Design review of a minibinder against NinB

The target is NinB, a bacteriophage recombination protein, and the sequence used here may cover only one domain. Its binding site is a largely helical surface where aromatic and aliphatic side chains lie among polar residues and loops.

Target sequence: MEAEFLFHETTKDAAWQHLKEALATNKPHRVIIKPWKSTRSLSQNATFHMWCGEISKYLCDNGSKFTPETVKEMLKHTFLGYEVTEMIDATTQHTERVRTMRKTSKLDAGEMFHFMGQVERWATGIGCFVTIPENSEYMKLKREQDA

Starting minibinder, 76 residues: MSERERFKHLSPRDVRLLVYALAKGWAAAGLKAAGAPQEAVLRQLREYRRLADQVESPDAREAALEDLEFYERRVQ

Computed backbone of the complex, before any changes:
Amino acid sequence: MEAEFLFHETTKDAAWQHLKEALATNKPHRVIIKPWKSTRSLSQNATFHMWCGEISKYLCDNGSKFTPETVKEMLKHTFLGYEVTEMIDATTQHTERVRTMRKTSKLDAGEMFHFMGQVERWATGIGCFVTIPENSEYMKLKREQDA
Amino acid sequence: MSERERFKHLSPRDVRLLVYALAKGWAAAGLKAAGAPQEAVLRQLREYRRLADQVESPDAREAALEDLEFYERRVQ
Repeated sequence: MEAEFLFHETTKDAAWQHLKEALATNKPHRVIIKPWKSTRSLSQNATFHMWCGEISKYLCDNGSKFTPETVKEMLKHTFLGYEVTEMIDATTQHTERVRTMRKTSKLDAGEMFHFMGQVERWATGIGCFVTIPENSEYMKLKREQDA
Repeated sequence: MSERERFKHLSPRDVRLLVYALAKGWAAAGLKAAGAPQEAVLRQLREYRRLADQVESPDAREAALEDLEFYERRVQ
């Protein structure tokens, strides 16, 4: 199994700890050091989580504390909604209809792009201008939509 | 295209109203999912509207009231 970690002034101690663990096995290991390529795309999921952090900070700066996780759940509620499942209540043995929130992990790339577009427009409407990284899949899809 | 310019200078008061209104929309959906009485759910949406109506920016007020349609559809 291959292990990869960033080797930088700010992460070097964690990387060193991994190397120490390999030494402790008393078995030879191959170590390969490659330049980190900074041009990698940011996934839709990574961009969306960054937005939740930015929105959380914006709301805190304007007098209301919402964690990034709360922001995420609120946005899913607003723009993805719920699905209904049937569950048996263990106490009563009656079937109950339970609404469970749809998961972003179940969206395909087009659905996620649409959802993120709704989030971006919504954030703009409250004055929060989220960052769209130039090297993100969201930006790539946005350019393709506009082409 | 002009969305950023429309919302560029929201007052702190308007932002706070919008944030509080959002909390009511979320509370309505949570109550519905938990099986609460429909009247309790609708009370939260009435509070959303009350807060959104106080927003001074016409563009932000309109956007917030459009979003109320999403919350209403989620609890029908």

All structures and binding effects described here are computed, not measured.

In the starting design, binder helix 2 runs along the site, with V15 on target Y58 and N62, L18 on I126, V19 on L59 and S64, L22 on W122, W26 on M74 and A29 on H77. Helix 1 meets target T124, G125 and F129, while helix 4 meets target T78 and F79. Each step makes one or more substitutions in the current lead, the best design up to that point, and is judged against it.

The first step is G25->Q/A60->S/R74->L. Binder G25 in helix 2 has no consistent partner, while in helix 4 A60 grazes target G125 and R74 lightly brushes the target stretch from H77 to G81. The predicted effect is negative. The variant cannot be placed reliably on the target, so its contacts are unknown and no single substitution can be blamed.

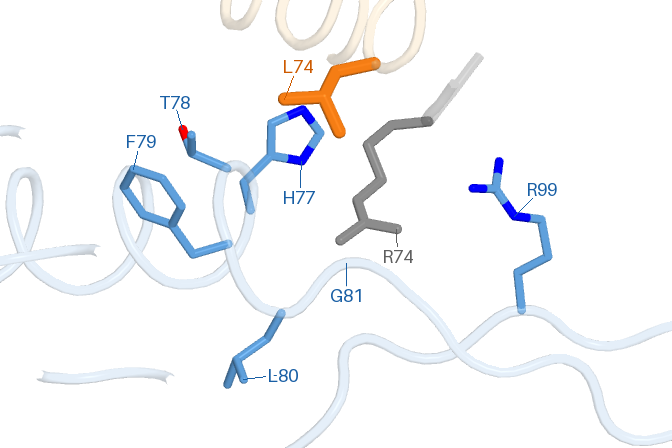
R74->L beside target H77 to G81 and R99, with the old side chain in gray, the new one in orange and target residues in blue. Throughout, dashed lines are the polar contacts of just the one model drawn; the text follows the consensus of the predictions, so the two can differ.

F7->V changes a helix 1 residue whose ring lies against target T124 and G125. Predicted affinity decreases, and no dependable binding mode emerges. Glycine leaves the target backbone exposed for a side chain to cover, and the short, branched valine probably cannot reach far enough to do so.

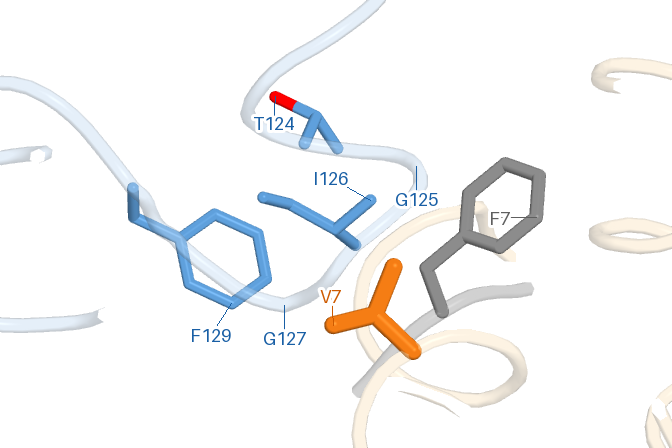
F7->V with target T124, G125, I126, G127 and F129.

R74->E reverses the charge of the helix 4 arginine that skims target H77 to G81. This is predicted to destabilize the complex, whose arrangement becomes uncertain. Arginine can donate hydrogen bonds to the backbone carbonyls exposed at the end of a target helix, whereas glutamate would probably be repelled by them.

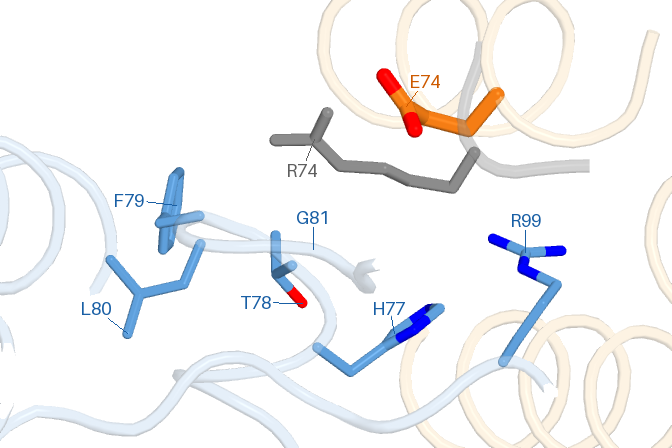
R74->E, overlaid on the earlier design's pose, near target H77 to G81 and R99.

The next step, R4->Q/R16->E/Y71->T, spans three binder helices. R4 rests on target F129, R16 just reaches target N62, and Y71 both leans on and hydrogen bonds to target T78. The combination is expected to reduce affinity. No trustworthy pose is available, but shorter side chains at positions 4 and 71 may remove support from both flanking helices.

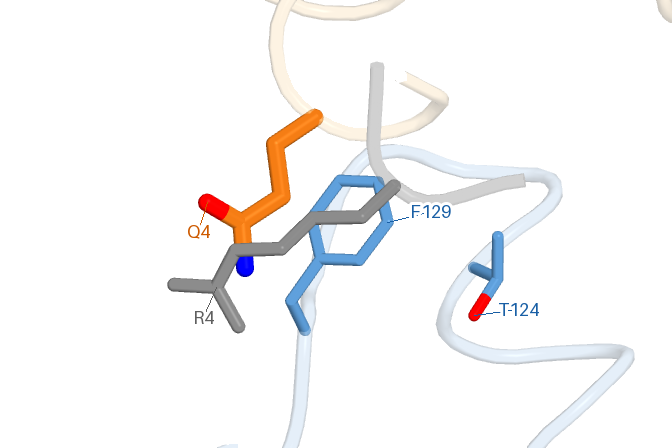
R4->Q next to target T124 and F129.

F7->Y/L10->Q/L22->W alters three hydrophobic contacts: F7 on target T124 and G125, loop residue L10 on target I126, and L22 of helix 2 on target W122. The modelled interface deteriorates, leaving no well-defined placement. Tryptophan may be too bulky at position 22, although the added polarity at positions 7 and 10 could also be responsible.

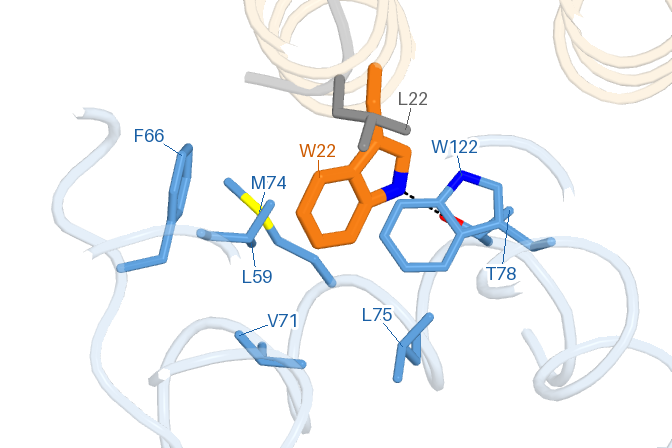
L22->W among target L59, F66, V71, M74, L75, T78 and W122.

Y20->A/A29->L shrinks one side chain of helix 2 and enlarges another. Y20 has only a glancing contact with target S64, and A29 sits against target H77. Predicted affinity increases greatly, and the variant becomes the current lead. L29 spreads over target M74, H77 and T78, A20 makes no lasting contact, and binder K8 now lies on target F129. Leucine plausibly fills space that alanine leaves empty, but removing the tyrosine may also help the helix settle, and neither substitution is tested alone.

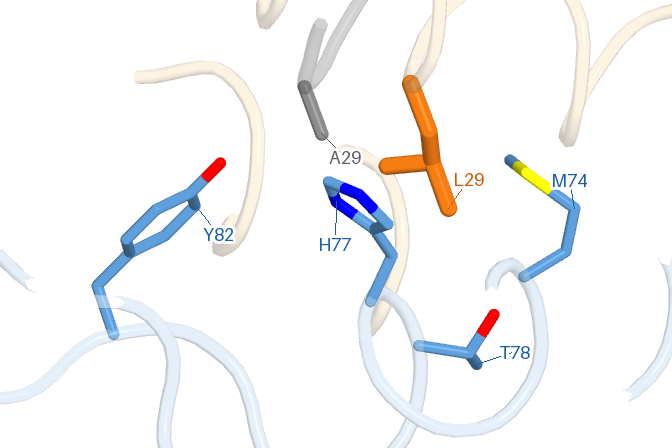
A29->L with target M74, H77, T78 and Y82.

R16->S/L22->P/W26->N also lies within helix 2. In the current lead, R16 grazes target N62, L22 contacts target L59 and W122, and W26 nestles among target L59, F66, V71, M74 and W122. The predicted effect is strongly negative, and the binder has no reliable position. Proline probably distorts the helix, while asparagine puts a small polar group in a hydrophobic pocket; either could be enough.

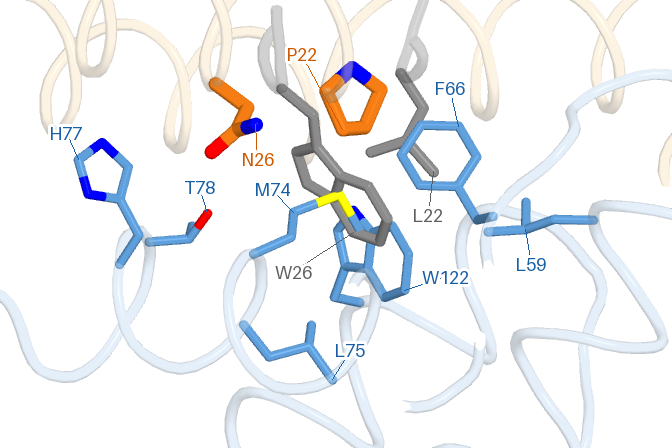
W26->N and L22->P with target residues including L59, F66, M74 and W122.

In E3->F/R4->H/V19->I, the outgoing E3 lightly touches target T124, R4 lies on target F129 and hydrogen bonds to the V130 backbone, and V19 contacts target L59, N62 and S64. Together the substitutions are predicted to destabilize the complex. F3 gains target R121 and T124, H4 keeps F129 without the hydrogen bond, and I19 trades S64 for Y58. Binder A23 also loses target F66. The missing bond or a nudge to helix 2 may outweigh the added packing.

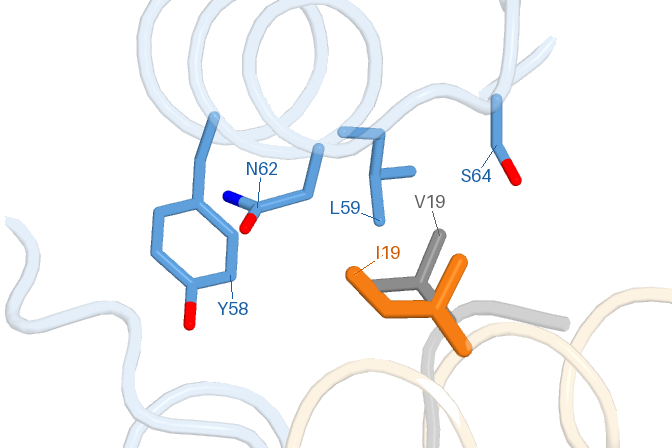
V19->I beside target Y58, L59, N62 and S64.

R4->V changes only the helix 1 arginine that meets target F129 and the V130 backbone. Predicted affinity falls. V4 still touches F129, but its side chain cannot hydrogen bond, and binder Y71 comes away from target T78. This suggests that arginine's length and polar tip supply something that a small hydrophobic contact does not.

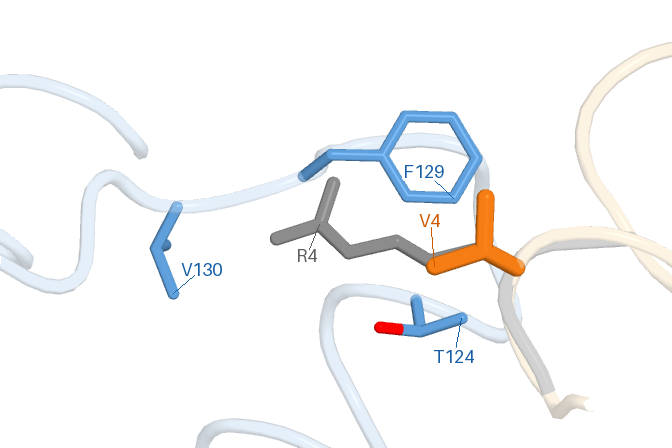
R4->V near target T124, F129 and V130.

F7->L/L22->V/W26->Y makes three interface side chains smaller. F7 covers target T124, G125 and F129, L22 touches target L59 and W122, and W26 occupies the adjoining hydrophobic pocket. The modelled interface improves, and all three substitutions pass into the current lead. L7 keeps target T124 and F129, V22 reaches L59, F66, M74, W122 and I126, and Y26 lies on F66, T70 and M74. Binder V19 gains a backbone hydrogen bond to target S64, although binder L10, A23 and L29 lose target I126, F66 and M74, respectively. Valine may let helix 2 sit closer, but its contribution is not isolated.

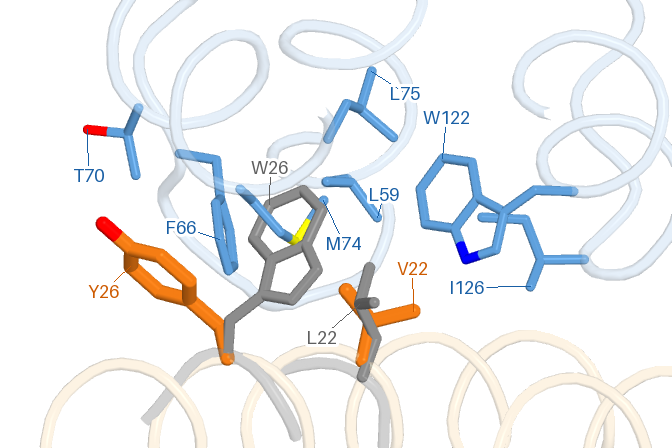
W26->Y and L22->V with target L59, F66, T70, M74, L75, W122 and I126.

L7->V/F70->W replaces the helix 1 leucine on target T124 and F129 and the helix 4 phenylalanine on target F79. The pair is expected to reduce affinity sharply, and no credible pose remains. Valine again may be too short at position 7, and the larger ring at position 70 may fit poorly against F79.

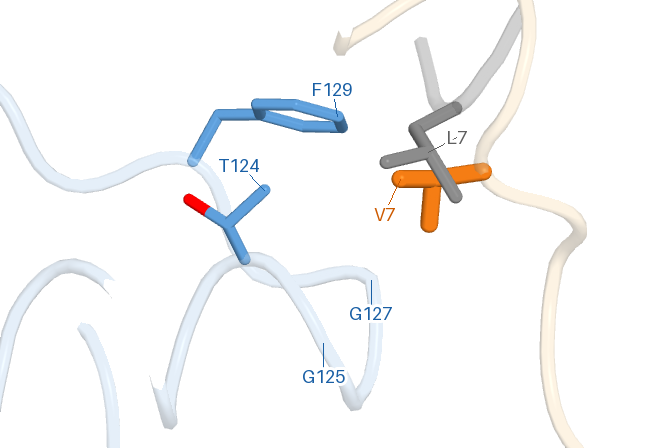
L7->V alongside target T124, G125, G127 and F129.

Next comes R16->P/F70->H/R74->K. R16 brushes target N62 and F70 rests on target F79, while R74 by now hydrogen bonds to the backbone of target H77, T78 and F79 and lies against H77, T78 and G81. The modelled interface deteriorates severely, and its contacts cannot be assigned with confidence. Each substitution has a plausible cost: proline disturbs helices, histidine is more polar than phenylalanine, and lysine cannot reproduce arginine's spread of hydrogen bonds.

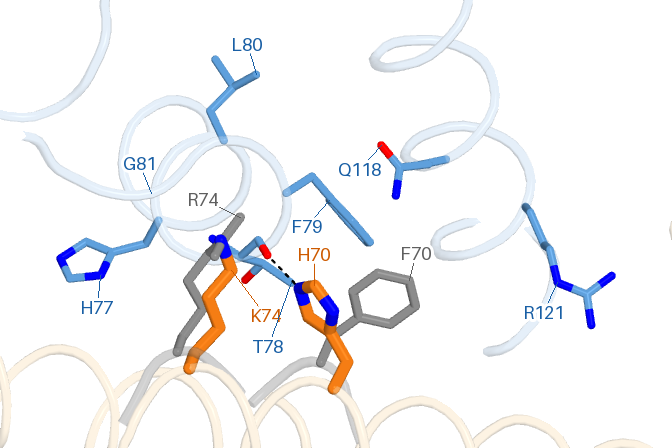
R74->K and F70->H near target H77 to G81, Q118 and R121.

A23->I enlarges a helix 2 residue that only just meets target S64 and F66. Predicted affinity decreases steeply, with no convincing placement of the binder. The likely explanation is crowding, since a lightly contacting alanine can still face a gap too narrow for a branched side chain.

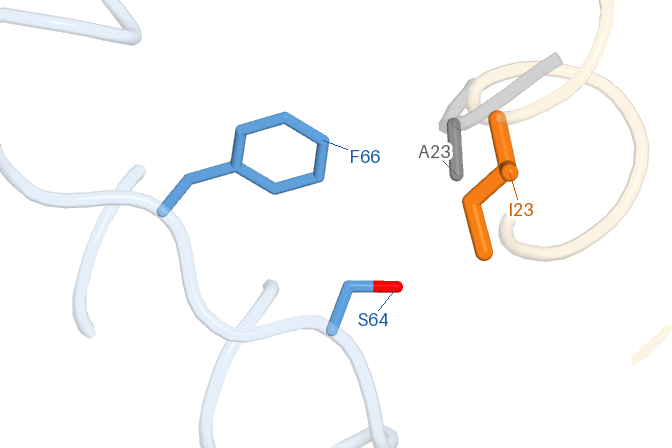
A23->I facing target S64 and F66.

Y26->W returns tryptophan to the position where tyrosine contacts target F66, T70 and M74. The substitution is predicted to stabilize the complex and is carried into the current lead. W26 reaches target L59, F66, V71, M74, L75 and W122. Binder A23 regains target F66 and L29 gains a contact with T78, while V22 gives up L59 and M74. The indole probably suits this nonpolar pocket better than a ring tipped with a hydroxyl. It also follows that the earlier three-way gain probably came despite the tyrosine.

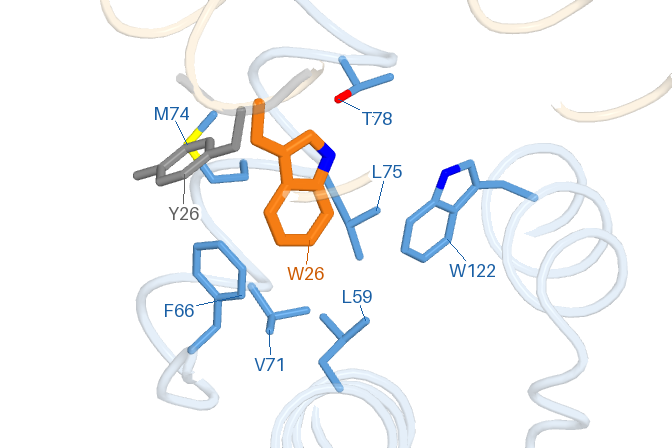
Y26->W among target L59, F66, V71, M74, L75, T78 and W122.

A63->Q lengthens a helix 4 residue that skims target G125. The predicted effect is neutral, so alanine stays. Q63 hydrogen bonds to the backbone of target R121, while binder L7 loses target F129. The two changes may offset each other, or the new bond may merely replace one to water.

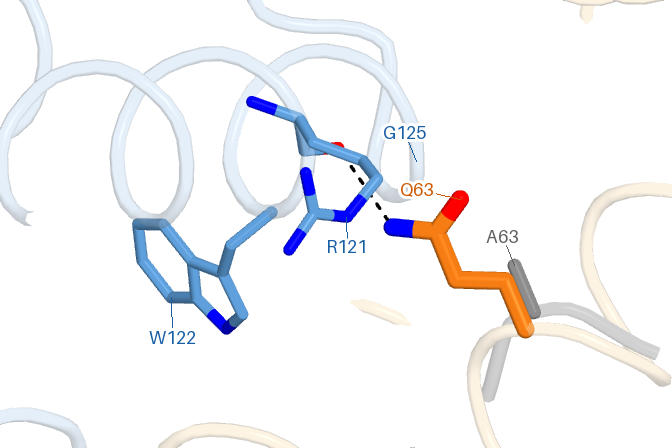
A63->Q with target R121, W122 and G125.

V22->T introduces a hydroxyl where valine presses against target W122 and I126. Predicted affinity is essentially unchanged, and the current lead keeps valine. T22 touches both partners only lightly, and binder V19 loses target Y58. Because threonine and valine have similar shapes, compact size may matter more here than strict hydrophobicity.

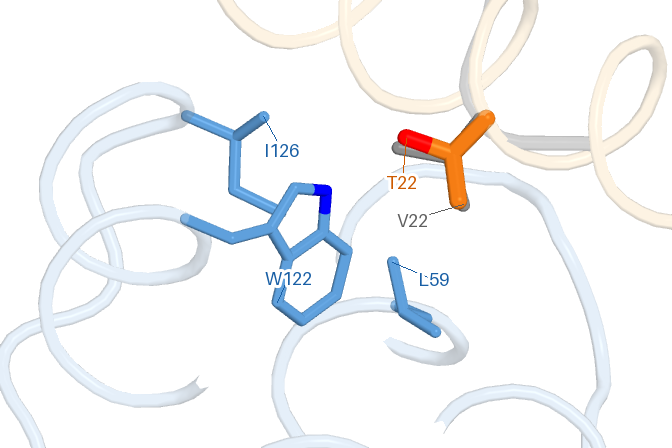
V22->T beside target L59, W122 and I126.

A20->L adds bulk to a helix 2 position in marginal contact with target S64. The modelled interface neither improves nor deteriorates, and the substitution is not kept. Leucine makes the same faint contact, which suggests that this side chain points mostly away from the target.

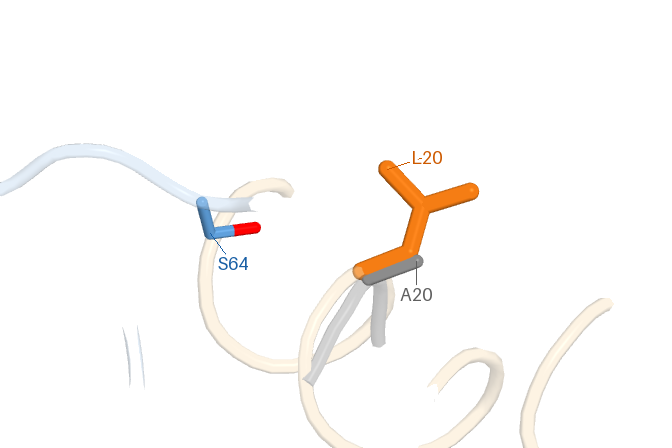
A20->L next to target S64.

A33->Q lies farther along helix 2, where alanine grazes target H77 and Y82. No appreciable change in affinity is expected, and the current lead stands. Q33 lies against H77 and hydrogen bonds to Y82, but at the rim of the site the cost of ordering and desolvating glutamine may cancel the benefit.

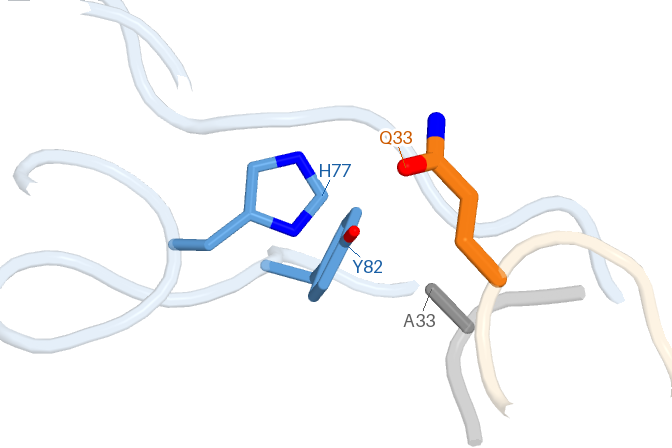
A33->Q with target H77 and Y82.

W26->F puts a smaller ring where tryptophan contacts target L59, F66, V71, M74, L75 and W122. The predicted stability of the complex is about the same, and tryptophan is retained. F26 keeps F66, M74 and W122, while binder V22, D67 and Y71 pick up target L59, W122 and T78, respectively, which may compensate. Since phenylalanine matches tryptophan where tyrosine falls short, tyrosine's drawback is more likely its hydroxyl than its size.

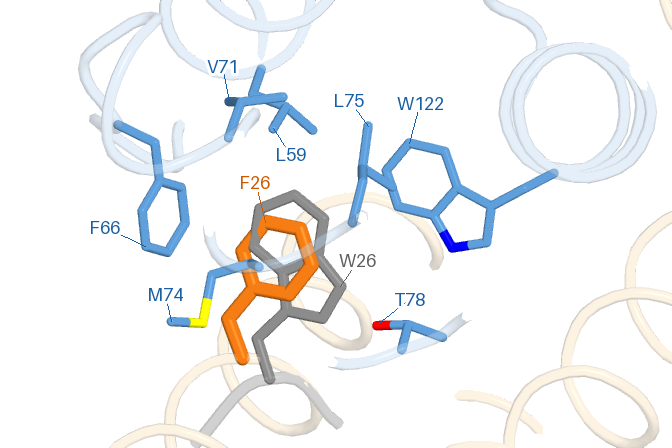
W26->F among target L59, F66, V71, M74, L75, T78 and W122.

The best design overall is the one produced by Y26->W. It differs from the start by F7->L/Y20->A/L22->V/A29->L, is predicted to bind far better, and has a confidently modelled interface.

Final sequence: MSERERLKHLSPRDVRLLVAAVAKGWAALGLKAAGAPQEAVLRQLREYRRLADQVESPDAREAALEDLEFYERRVQ

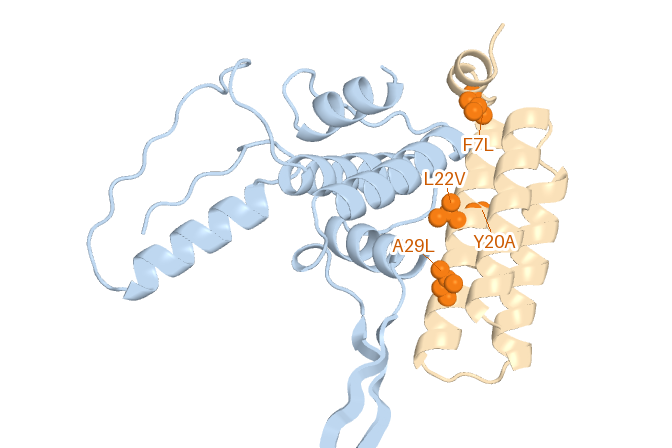
The whole final complex, with the target in pale blue, the binder in pale orange and the side chains that differ from the start as orange spheres.

The predictions favor a binder that lays a mostly hydrophobic helix across this site. Position 26 wants tryptophan or phenylalanine in the pocket around target F66, M74 and W122, and the best design has leucine at 29 over target M74, H77 and T78. Nearby, smaller side chains are favored: valine or threonine at 22 and alanine at 23. Binder V15 and V19 cover target Y58 and N62, and L18 covers I126. Position 20 accepts alanine or leucine.

On the flanks, the predictions favor arginine at binder position 4 against target F129, leucine or phenylalanine at 7 against T124, and arginine at 74 for the backbone around T78. The best design also places K8 on target F129 and F70 on target F79, and forms a salt bridge from D67 to target R121, though none of these is tested alone. The substitutions to avoid are valine at 4 or 7, isoleucine at 23, tyrosine at 26, glutamate at 74 and probably proline within helix 2. Extra hydrogen bonds from glutamine at 33 or 63 bring no predicted gain.